Tracing mutations in a minibinder against a viral tail protein

The target was a tail protein from a viral metagenome, possibly a single domain of it, and the binder was a 63-residue minibinder. Every structure and binding outcome here was computed, and none was measured.

Target sequence: MASDVSSSAVIREVNLVGGKLLQVYFTEASGVDDTDYFSIDMASYGGRLLKGVLGFIHTTEHSIVAAEQPTTAVSTTTVTVTIGGSTDNKARYYEIMFW

Starting design: QEVRSFEELIDALIEAQLRFDREVRRRRGRPLSAVARFRLDGQEVVQFLEFRDGQFTTRLEPQ

In silico complex, binder last:
Amino acid sequence: MASDVSSSAVIREVNLVGGKLLQVYFTEASGVDDTDYFSIDMASYGGRLLKGVLGFIHTTEHSIVAAEQPTTAVSTTTVTVTIGGSTDNKARYYEIMFW
Amino acid sequence: QEVRSFEELIDALIEAQLRFDREVRRRRGRPLSAVARFRLDGQEVVQFLEFRDGQFTTRLEPQ
């Protein structure tokens, strides 16, 4: 069953000249799996319009960094990001950019 | 730049983004692009940074 993993996310906020970028990081120990999801309220960071999302997975067994693009949904100012991929319990990193 | 962990890679990516943002500010918002290269355990990851038309664009490509 897909779980809301928002509480496991380590978030770093970056203020840029033309927008905002959030780094969202899940350690391997977070235990996040394919189909799990997290939500970001852009309004809580002063934004309103999603610009883009990137996703990456890191597998420590082979030390491989690979692109793993999530699916995204936006409802008003809330972005819901669903973890995609085939590999459970690996570290994942997302960049979420908005205005 | 050689990094020793995924966490160190993530830190380096944000530092490069912040450095790029400072340069955009110094140039009064004129268009700018840059490439930063990182290596983790023999794998190269390339960060493409661009500021154009008032907007930042970032791409990250494992090599």

The starting design laid its first helix across the target's strands. At one end, binder Phe6 sat among target Tyr25, His58, Val65, Ala91 and Tyr93, with binder Glu7 and Ile10 also against Tyr25. Further along, binder Asp11 formed a salt bridge with target Arg12, and binder Asp21 hydrogen-bonded to the backbone of Val17, in a target loop. The binder's strands reached target Lys51, Phe56 and Val65. Each mutant was made from and compared with the best design so far, called the reference. Below, residues belong to the binder unless marked as the target's.

Mutant 1 had lysine in place of Phe6 and tyrosine in place of Leu18. Both sat on the helix, Phe6 in its largely aromatic pocket and Leu18 against target Val14. The computed binding call for the pair was a loss. No reliable bound structure emerged. A charged lysine would seem a poor substitute for a ring among rings, although Tyr18 may have contributed.

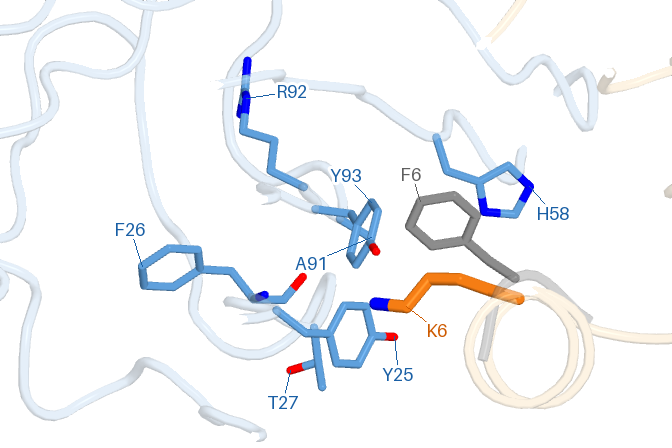
Lysine in place of Phe6, overlaid on the earlier pose near target Tyr25, His58 and Tyr93, with the old side chain gray, the new one orange and target residues blue. The close-ups each come from a single predicted structure, whose polar contacts are dashed; only those that persist from model to model count as bonds in the text.

Mutant 2 had arginine in place of Ile14 and valine in place of Phe56. Ile14, on the helix, had touched target Arg12, Val14 and Gln23. Phe56, on the third strand, had touched target Leu16, Val17 and Met97, with a backbone hydrogen bond to target Lys51. The pair likely made a tighter binder, by prediction, and became the reference. Arg14 still lay against target Val14 and Gln23, and Val56 kept the Leu16 contact and the backbone bond. Elsewhere, Phe6 reached target Arg92 and Val24 reached target Val17, while Pro62 left target Val65. These shifts did not clearly explain the gain or assign it to either mutation.

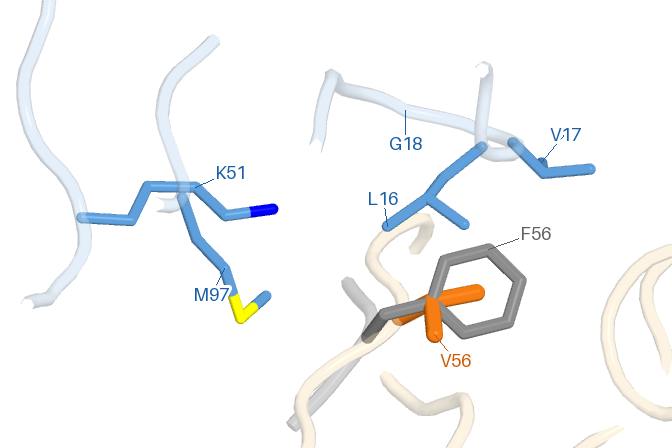
Valine in place of Phe56, with target Leu16, Val17, Lys51 and Met97.

Mutant 3 had arginine in place of Phe6 and methionine in place of Leu18. Phe6 had filled its pocket, now including target Arg92, and Leu18 had rested on target Val14. Against the reference, the pair was predicted to leave a far poorer binder. Its placement on the target was uncertain. Methionine is a mild replacement for leucine, so suspicion fell on the charge at position 6, though neither mutation was tested alone.

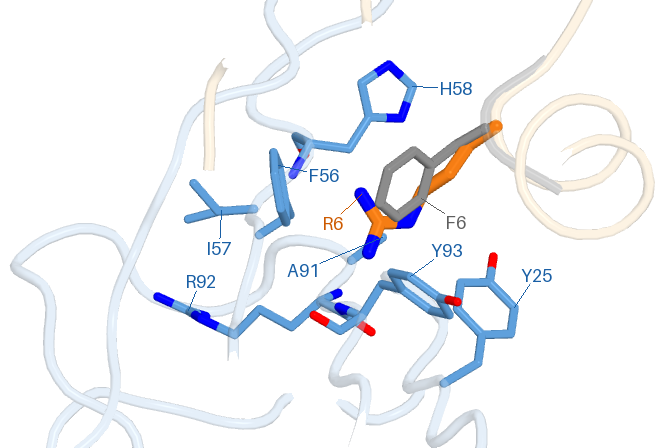
Arginine in place of Phe6, overlaid on the earlier pose near target Tyr25, His58, Arg92 and Tyr93.

Mutant 4 had isoleucine in place of Leu18 and threonine in place of Asp21. Leu18 had touched target Val14, while Asp21 had leaned on target Leu16 and bonded to the backbone of target Val17. The predicted binding call was a large loss, with no dependable pose. Threonine may have been unable to reproduce that bond, and both new side chains branch at the beta carbon, which helices tend to disfavor.

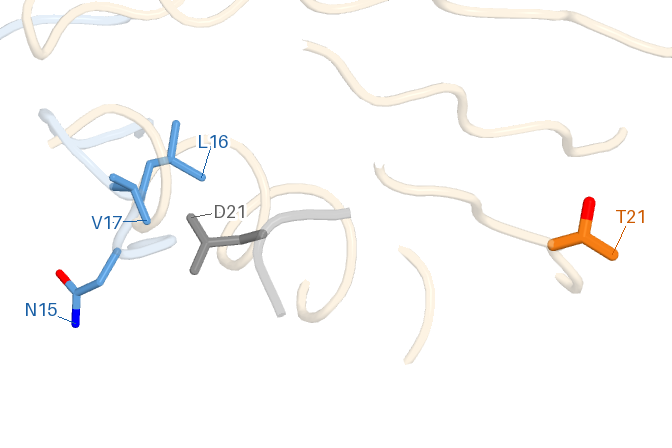
Threonine in place of Asp21, overlaid on the earlier pose near target Asn15, Leu16 and Val17.

Mutant 5 had methionine in place of Glu7, a helix residue that had rested against target Tyr25 and hydrogen-bonded to it. The mutation likely made a much looser binder, as modelled, and no convincing complex formed. Methionine cannot match a carboxylate as a hydrogen-bond acceptor, so the bond may have mattered in this particular reference.

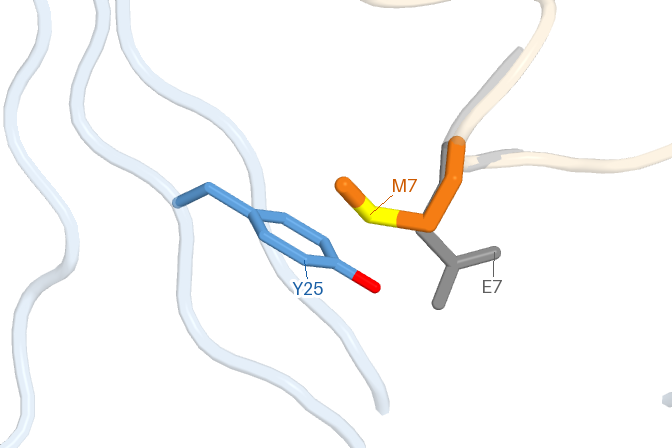
Methionine in place of Glu7, overlaid on the earlier pose beside target Tyr25.

Mutant 6 had glutamine in place of Arg14 and lysine in place of Leu18. Both old residues had touched target Val14, and Arg14 also target Gln23. The pair was predicted to leave binding essentially unchanged, so the reference stayed. Gln14 kept both contacts and added a hydrogen bond to target Gln23, whereas Lys18 only grazed target Val14. Nearby, Gln17 traded its contact with target Leu16 for a hydrogen bond to target Glu95. Polar gains may have offset the lost packing.

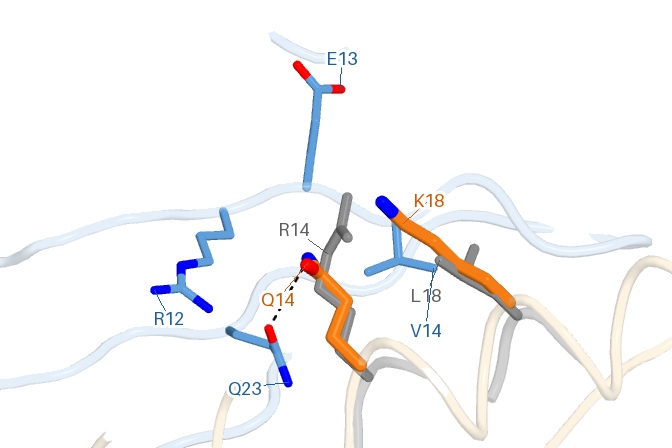
Glutamine in place of Arg14 and lysine in place of Leu18, with target Arg12, Val14 and Gln23.

Mutant 7 had leucine in place of Gln17, which had faced target Val14, Leu16 and Leu21 from the helix. The computed binding call was a gain, and this mutant became the reference. Leu17 nestled against target Leu16 and Leu21. Elsewhere, Gln55 gained a hydrogen bond to target Lys51, and Val24 left target Val17. A hydrocarbon side chain probably suited the target's leucines better than an amide, which is costly to strip of water.

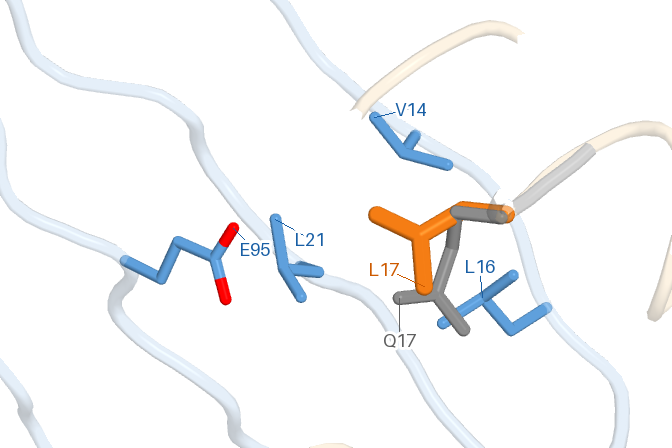
Leucine in place of Gln17, with target Val14, Leu16, Leu21 and Glu95.

Mutant 8 had tyrosine in place of Ile10, which had lain against target Tyr25 and Tyr93 and made a backbone hydrogen bond with target Gln23. The modelled binder was likely neither tighter nor looser, and the mutation was dropped. Tyr10 kept those interactions and also touched and hydrogen-bonded to target His58. Phe6, however, lost target Tyr93 and met target Ser63. The larger ring apparently fitted, but at some expense to its neighbor.

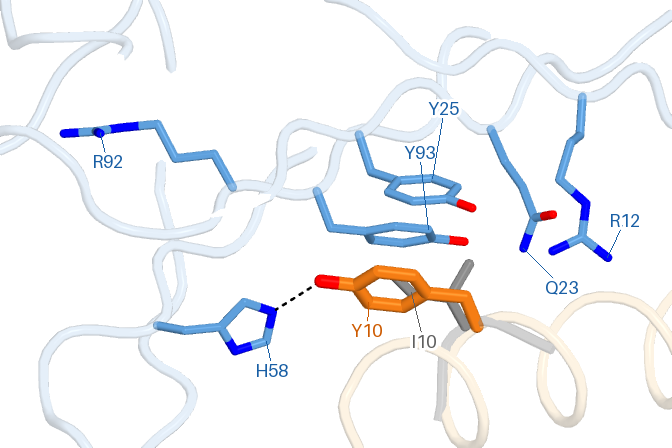
Tyrosine in place of Ile10, with target Gln23, Tyr25, His58 and Tyr93.

Mutant 9 restored phenylalanine in place of Val56, which in this reference had touched target Leu16 and bonded backbone to backbone with target Val17. The reversal was predicted to leave binding about the same, and valine stayed. Phe56 also touched target Leu16, but its backbone bond went to target Lys51. Gln55 reached target Trp99, while Leu17 lost target Leu16. Either hydrophobic residue seemed to serve, suggesting that valine alone had not driven the gain in mutant 2.

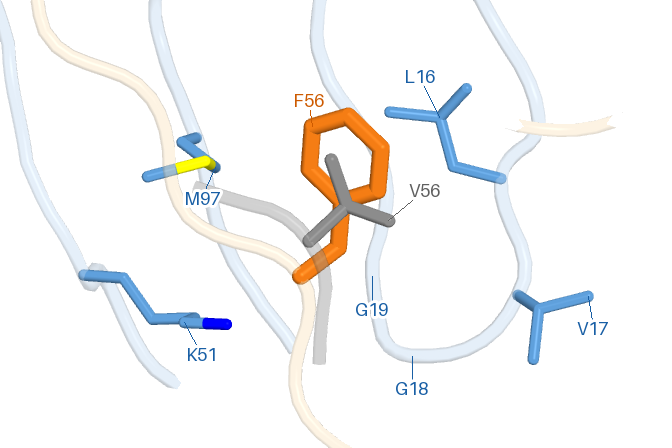
Phenylalanine in place of Val56, with target Leu16, Val17, Lys51 and Met97.

Mutant 10 had aspartate in place of Ile10 and tyrosine in place of Phe51. Ile10 had contacted target Tyr25 and Tyr93, and Phe51, on the second strand, target Val17. The predicted binding call was a large loss, and no trustworthy pose was found. A short, charged side chain would cover the target's tyrosines poorly, though the added hydroxyl at position 51 could also have been responsible.

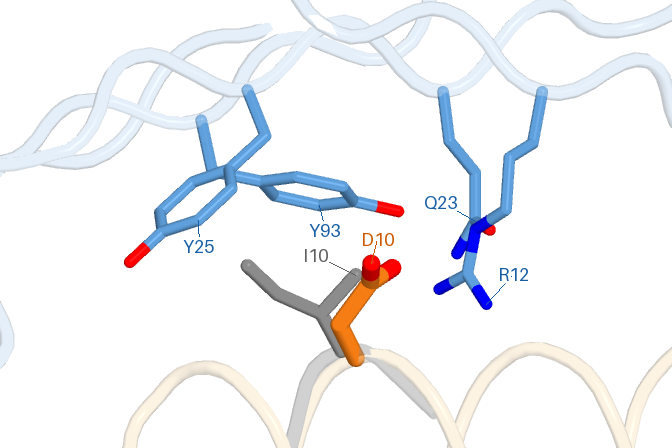
Aspartate in place of Ile10, overlaid on the earlier pose near target Gln23, Tyr25 and Tyr93.

Mutant 11 had asparagine in place of Ile10 and isoleucine in place of Leu40. Ile10 had rested on the same target tyrosines, while Leu40, on the first strand, had only brushed target His58, Ser63 and Val65. The pair likely made a far looser binder, by prediction, with no settled placement. Asparagine is neutral, so the trouble at position 10 may have been too little nonpolar surface rather than charge alone. An effect of Ile40 could not be excluded.

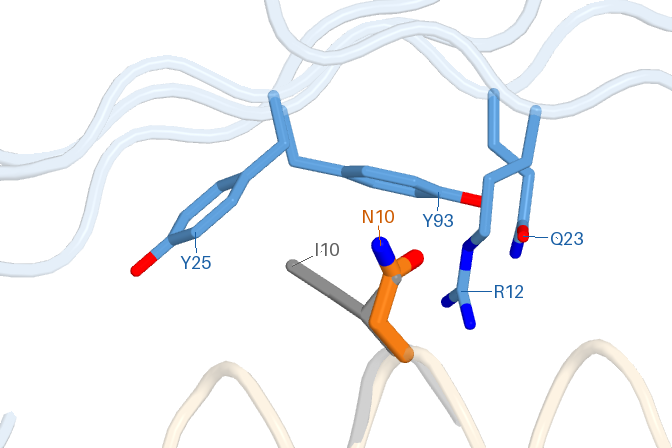
Asparagine in place of Ile10, overlaid on the earlier pose near target Gln23, Tyr25 and Tyr93.

Mutant 12 had isoleucine in place of Arg25 and glutamate in place of Pro62. Arg25, on the helix, had touched target Val17, and Pro62, on the third strand, target Phe56. The pair was predicted to leave a much poorer binder, and its pose was unreliable. Glutamate may have been ill suited to the target's aromatic ring, or isoleucine too short to replace arginine's reach.

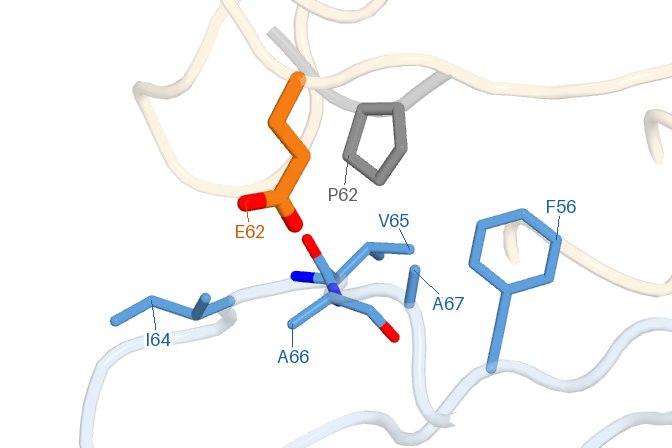
Glutamate in place of Pro62, overlaid on the earlier pose near target Phe56, Val65 and Ala66.

Mutant 13 had tyrosine in place of Phe6 and arginine in place of Ile10. Phe6 had touched target His58, Ala91, Arg92 and Tyr93, and Ile10 target Tyr25 and Tyr93. The computed binding call was a loss. Tyr6 kept target His58 and Ala91 but exchanged Arg92 and Tyr93 for Tyr25 and Ile64. Arg10 left target Tyr25 and came close to target Arg12. Repulsion between the arginines and the altered pocket packing were both plausible causes.

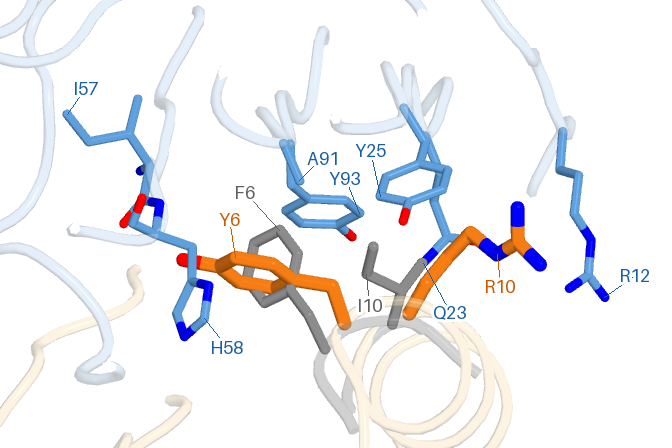
Tyrosine in place of Phe6 and arginine in place of Ile10, with target Arg12, Tyr25, His58 and Tyr93.

Mutant 14 had methionine in place of Glu7 and valine in place of Leu60. In this reference, Glu7 had touched target Tyr25 without a hydrogen bond, and Leu60, on the third strand, had touched target Leu54 and Phe56. The pair likely made a tighter binder, as modelled, and became the reference. Met7 lay against target Tyr25, and Val60 kept only target Phe56. Methionine alone had been predicted to do great harm in mutant 5, so context evidently mattered. Perhaps there was now no bond to lose, or Val60 compensated; the contacts did not settle it.

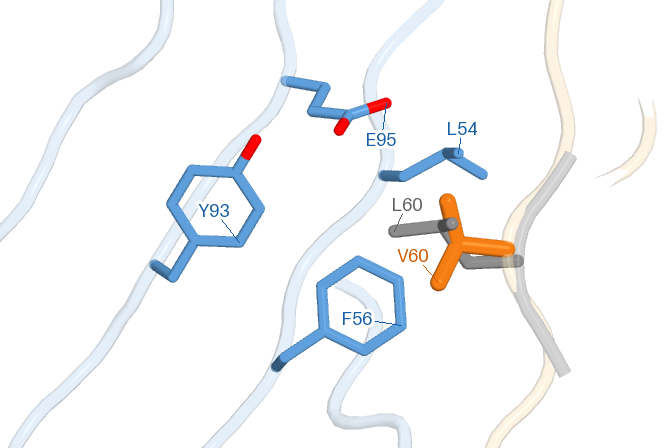
Valine in place of Leu60, with target Leu54, Phe56, Tyr93 and Glu95.

Mutant 15 had methionine in place of Phe51 and histidine in place of Gly54. Phe51 had leaned on target Val17, and Gly54, in a loop, had skimmed target Val17 and Gly18. The pair was predicted to leave a far poorer binder, without a credible bound structure. Losing the ring may have undermined support for the target's loop, or bulky histidine may have crowded it.

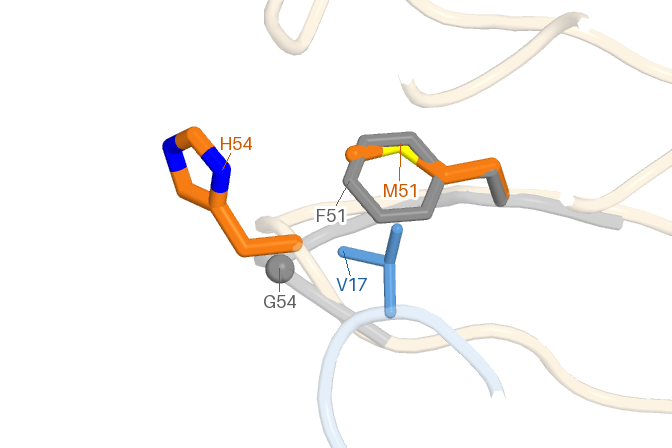
Methionine in place of Phe51 and histidine in place of Gly54, overlaid on the earlier pose near target Val17.

Mutant 16 had arginine in place of Leu17 and phenylalanine in place of Val56. Leu17 had contacted target Leu16 and Leu21, while Val56 had touched target Leu16 and bonded to the backbone of target Val17. The computed binding call was a large loss. Arg17 formed a salt bridge with target Glu95 but lost target Leu16, Phe56 behaved as in mutant 9, and Arg14 lost a hydrogen bond to the backbone of target Glu13. Since phenylalanine had been neutral on an earlier reference, arginine was the likelier cause: a salt bridge apparently did not repay placing a charge on this hydrophobic patch.

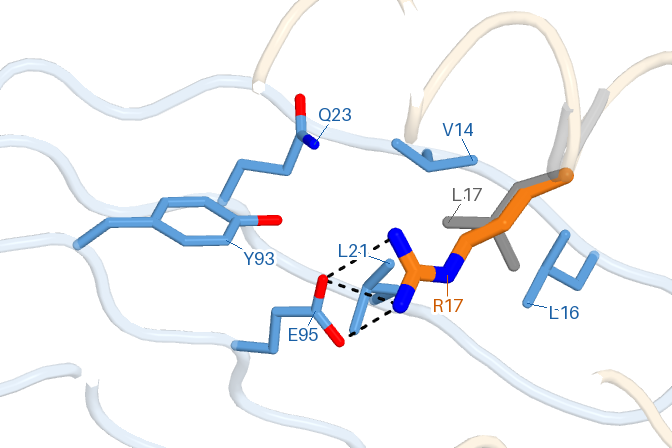
Arginine in place of Leu17, with target Leu16, Leu21 and Glu95.

Mutant 17 had serine in place of Gly54, the loop residue at the fringe of target Val17 and Gly18. The modelled binder was likely neither tighter nor looser, and glycine was retained. Ser54 made equally slight contact, and Leu17 picked up target Val14. A small side chain seemed to be tolerated here while adding little.

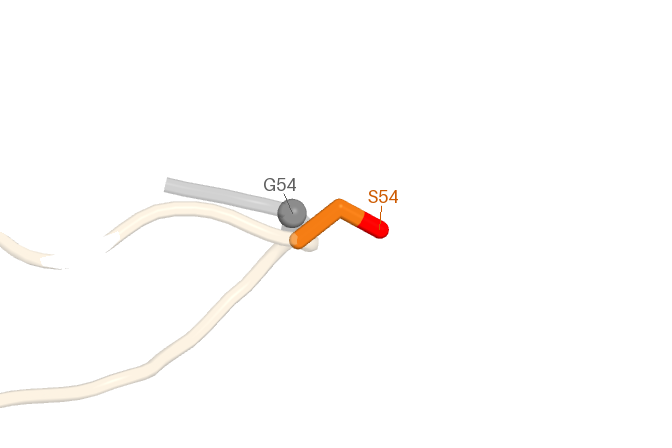
Serine in place of Gly54, with no target residue near enough to be drawn.

Mutant 18 had tyrosine in place of Phe6 and proline in place of Phe51. Phe6 had occupied the pocket by target Tyr25, His58 and Tyr93, and Phe51 had touched target Val17. The pair was predicted to leave a much poorer binder, and no firm pose emerged. Proline lacks a backbone amide hydrogen and may have disrupted the second strand, while the tyrosine hydroxyl may have fitted the pocket badly.

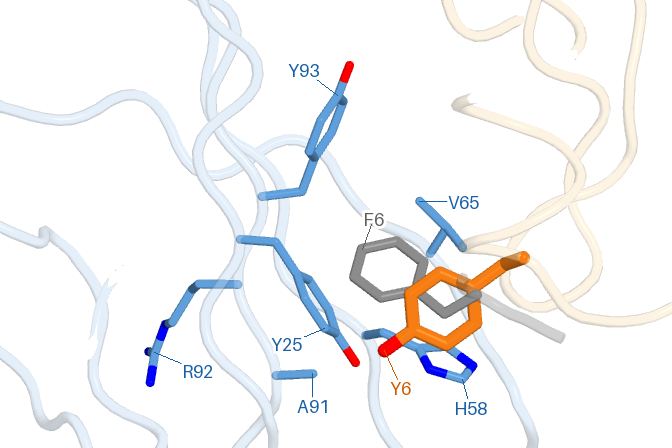
Tyrosine in place of Phe6, overlaid on the earlier pose near target Tyr25, His58 and Tyr93.

The best design overall was mutant 14, which differed from the start by Met7, Arg14, Leu17, Val56 and Val60. It was predicted to bind far better than the starting design, with a confidently modelled interface.

Final design: QEVRSFMELIDALREALLRFDREVRRRRGRPLSAVARFRLDGQEVVQFLEFRDGQVTTRVEPQ

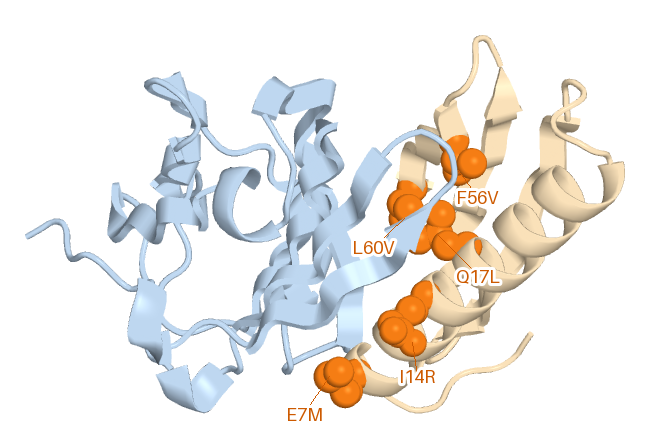
The final complex, with the target pale blue, the binder pale orange and the side chains that differ from the start as orange spheres.

For this target, the predictions favored nonpolar side chains along the helix face: phenylalanine at position 6 among target Tyr25, His58 and Tyr93, isoleucine or tyrosine at 10, and leucine at 17 against target Leu16 and Leu21. Only the leucine was shown to help on its own. On the strands, they favored keeping Phe51 against target Val17, valine or phenylalanine at 56 against target Leu16, and Val60 and Pro62 against target Phe56. The best design also kept polar links from Asp11 to target Arg12, Asp21 to the target Val17 backbone, Asp41 to target Ser63 and Gln43 to the target Val65 backbone, although their individual worth was untested.

Position 14 accepted long polar side chains, position 54 accepted glycine or serine, and methionine at 7 depended on its context. The predictions argued against charge at 6, 10 or 17, a short polar residue at 10, and replacing Phe6 or Phe51, though that evidence came from paired mutations. Throughout, they favored preserving hydrophobic packing over trading it for a new hydrogen bond or salt bridge.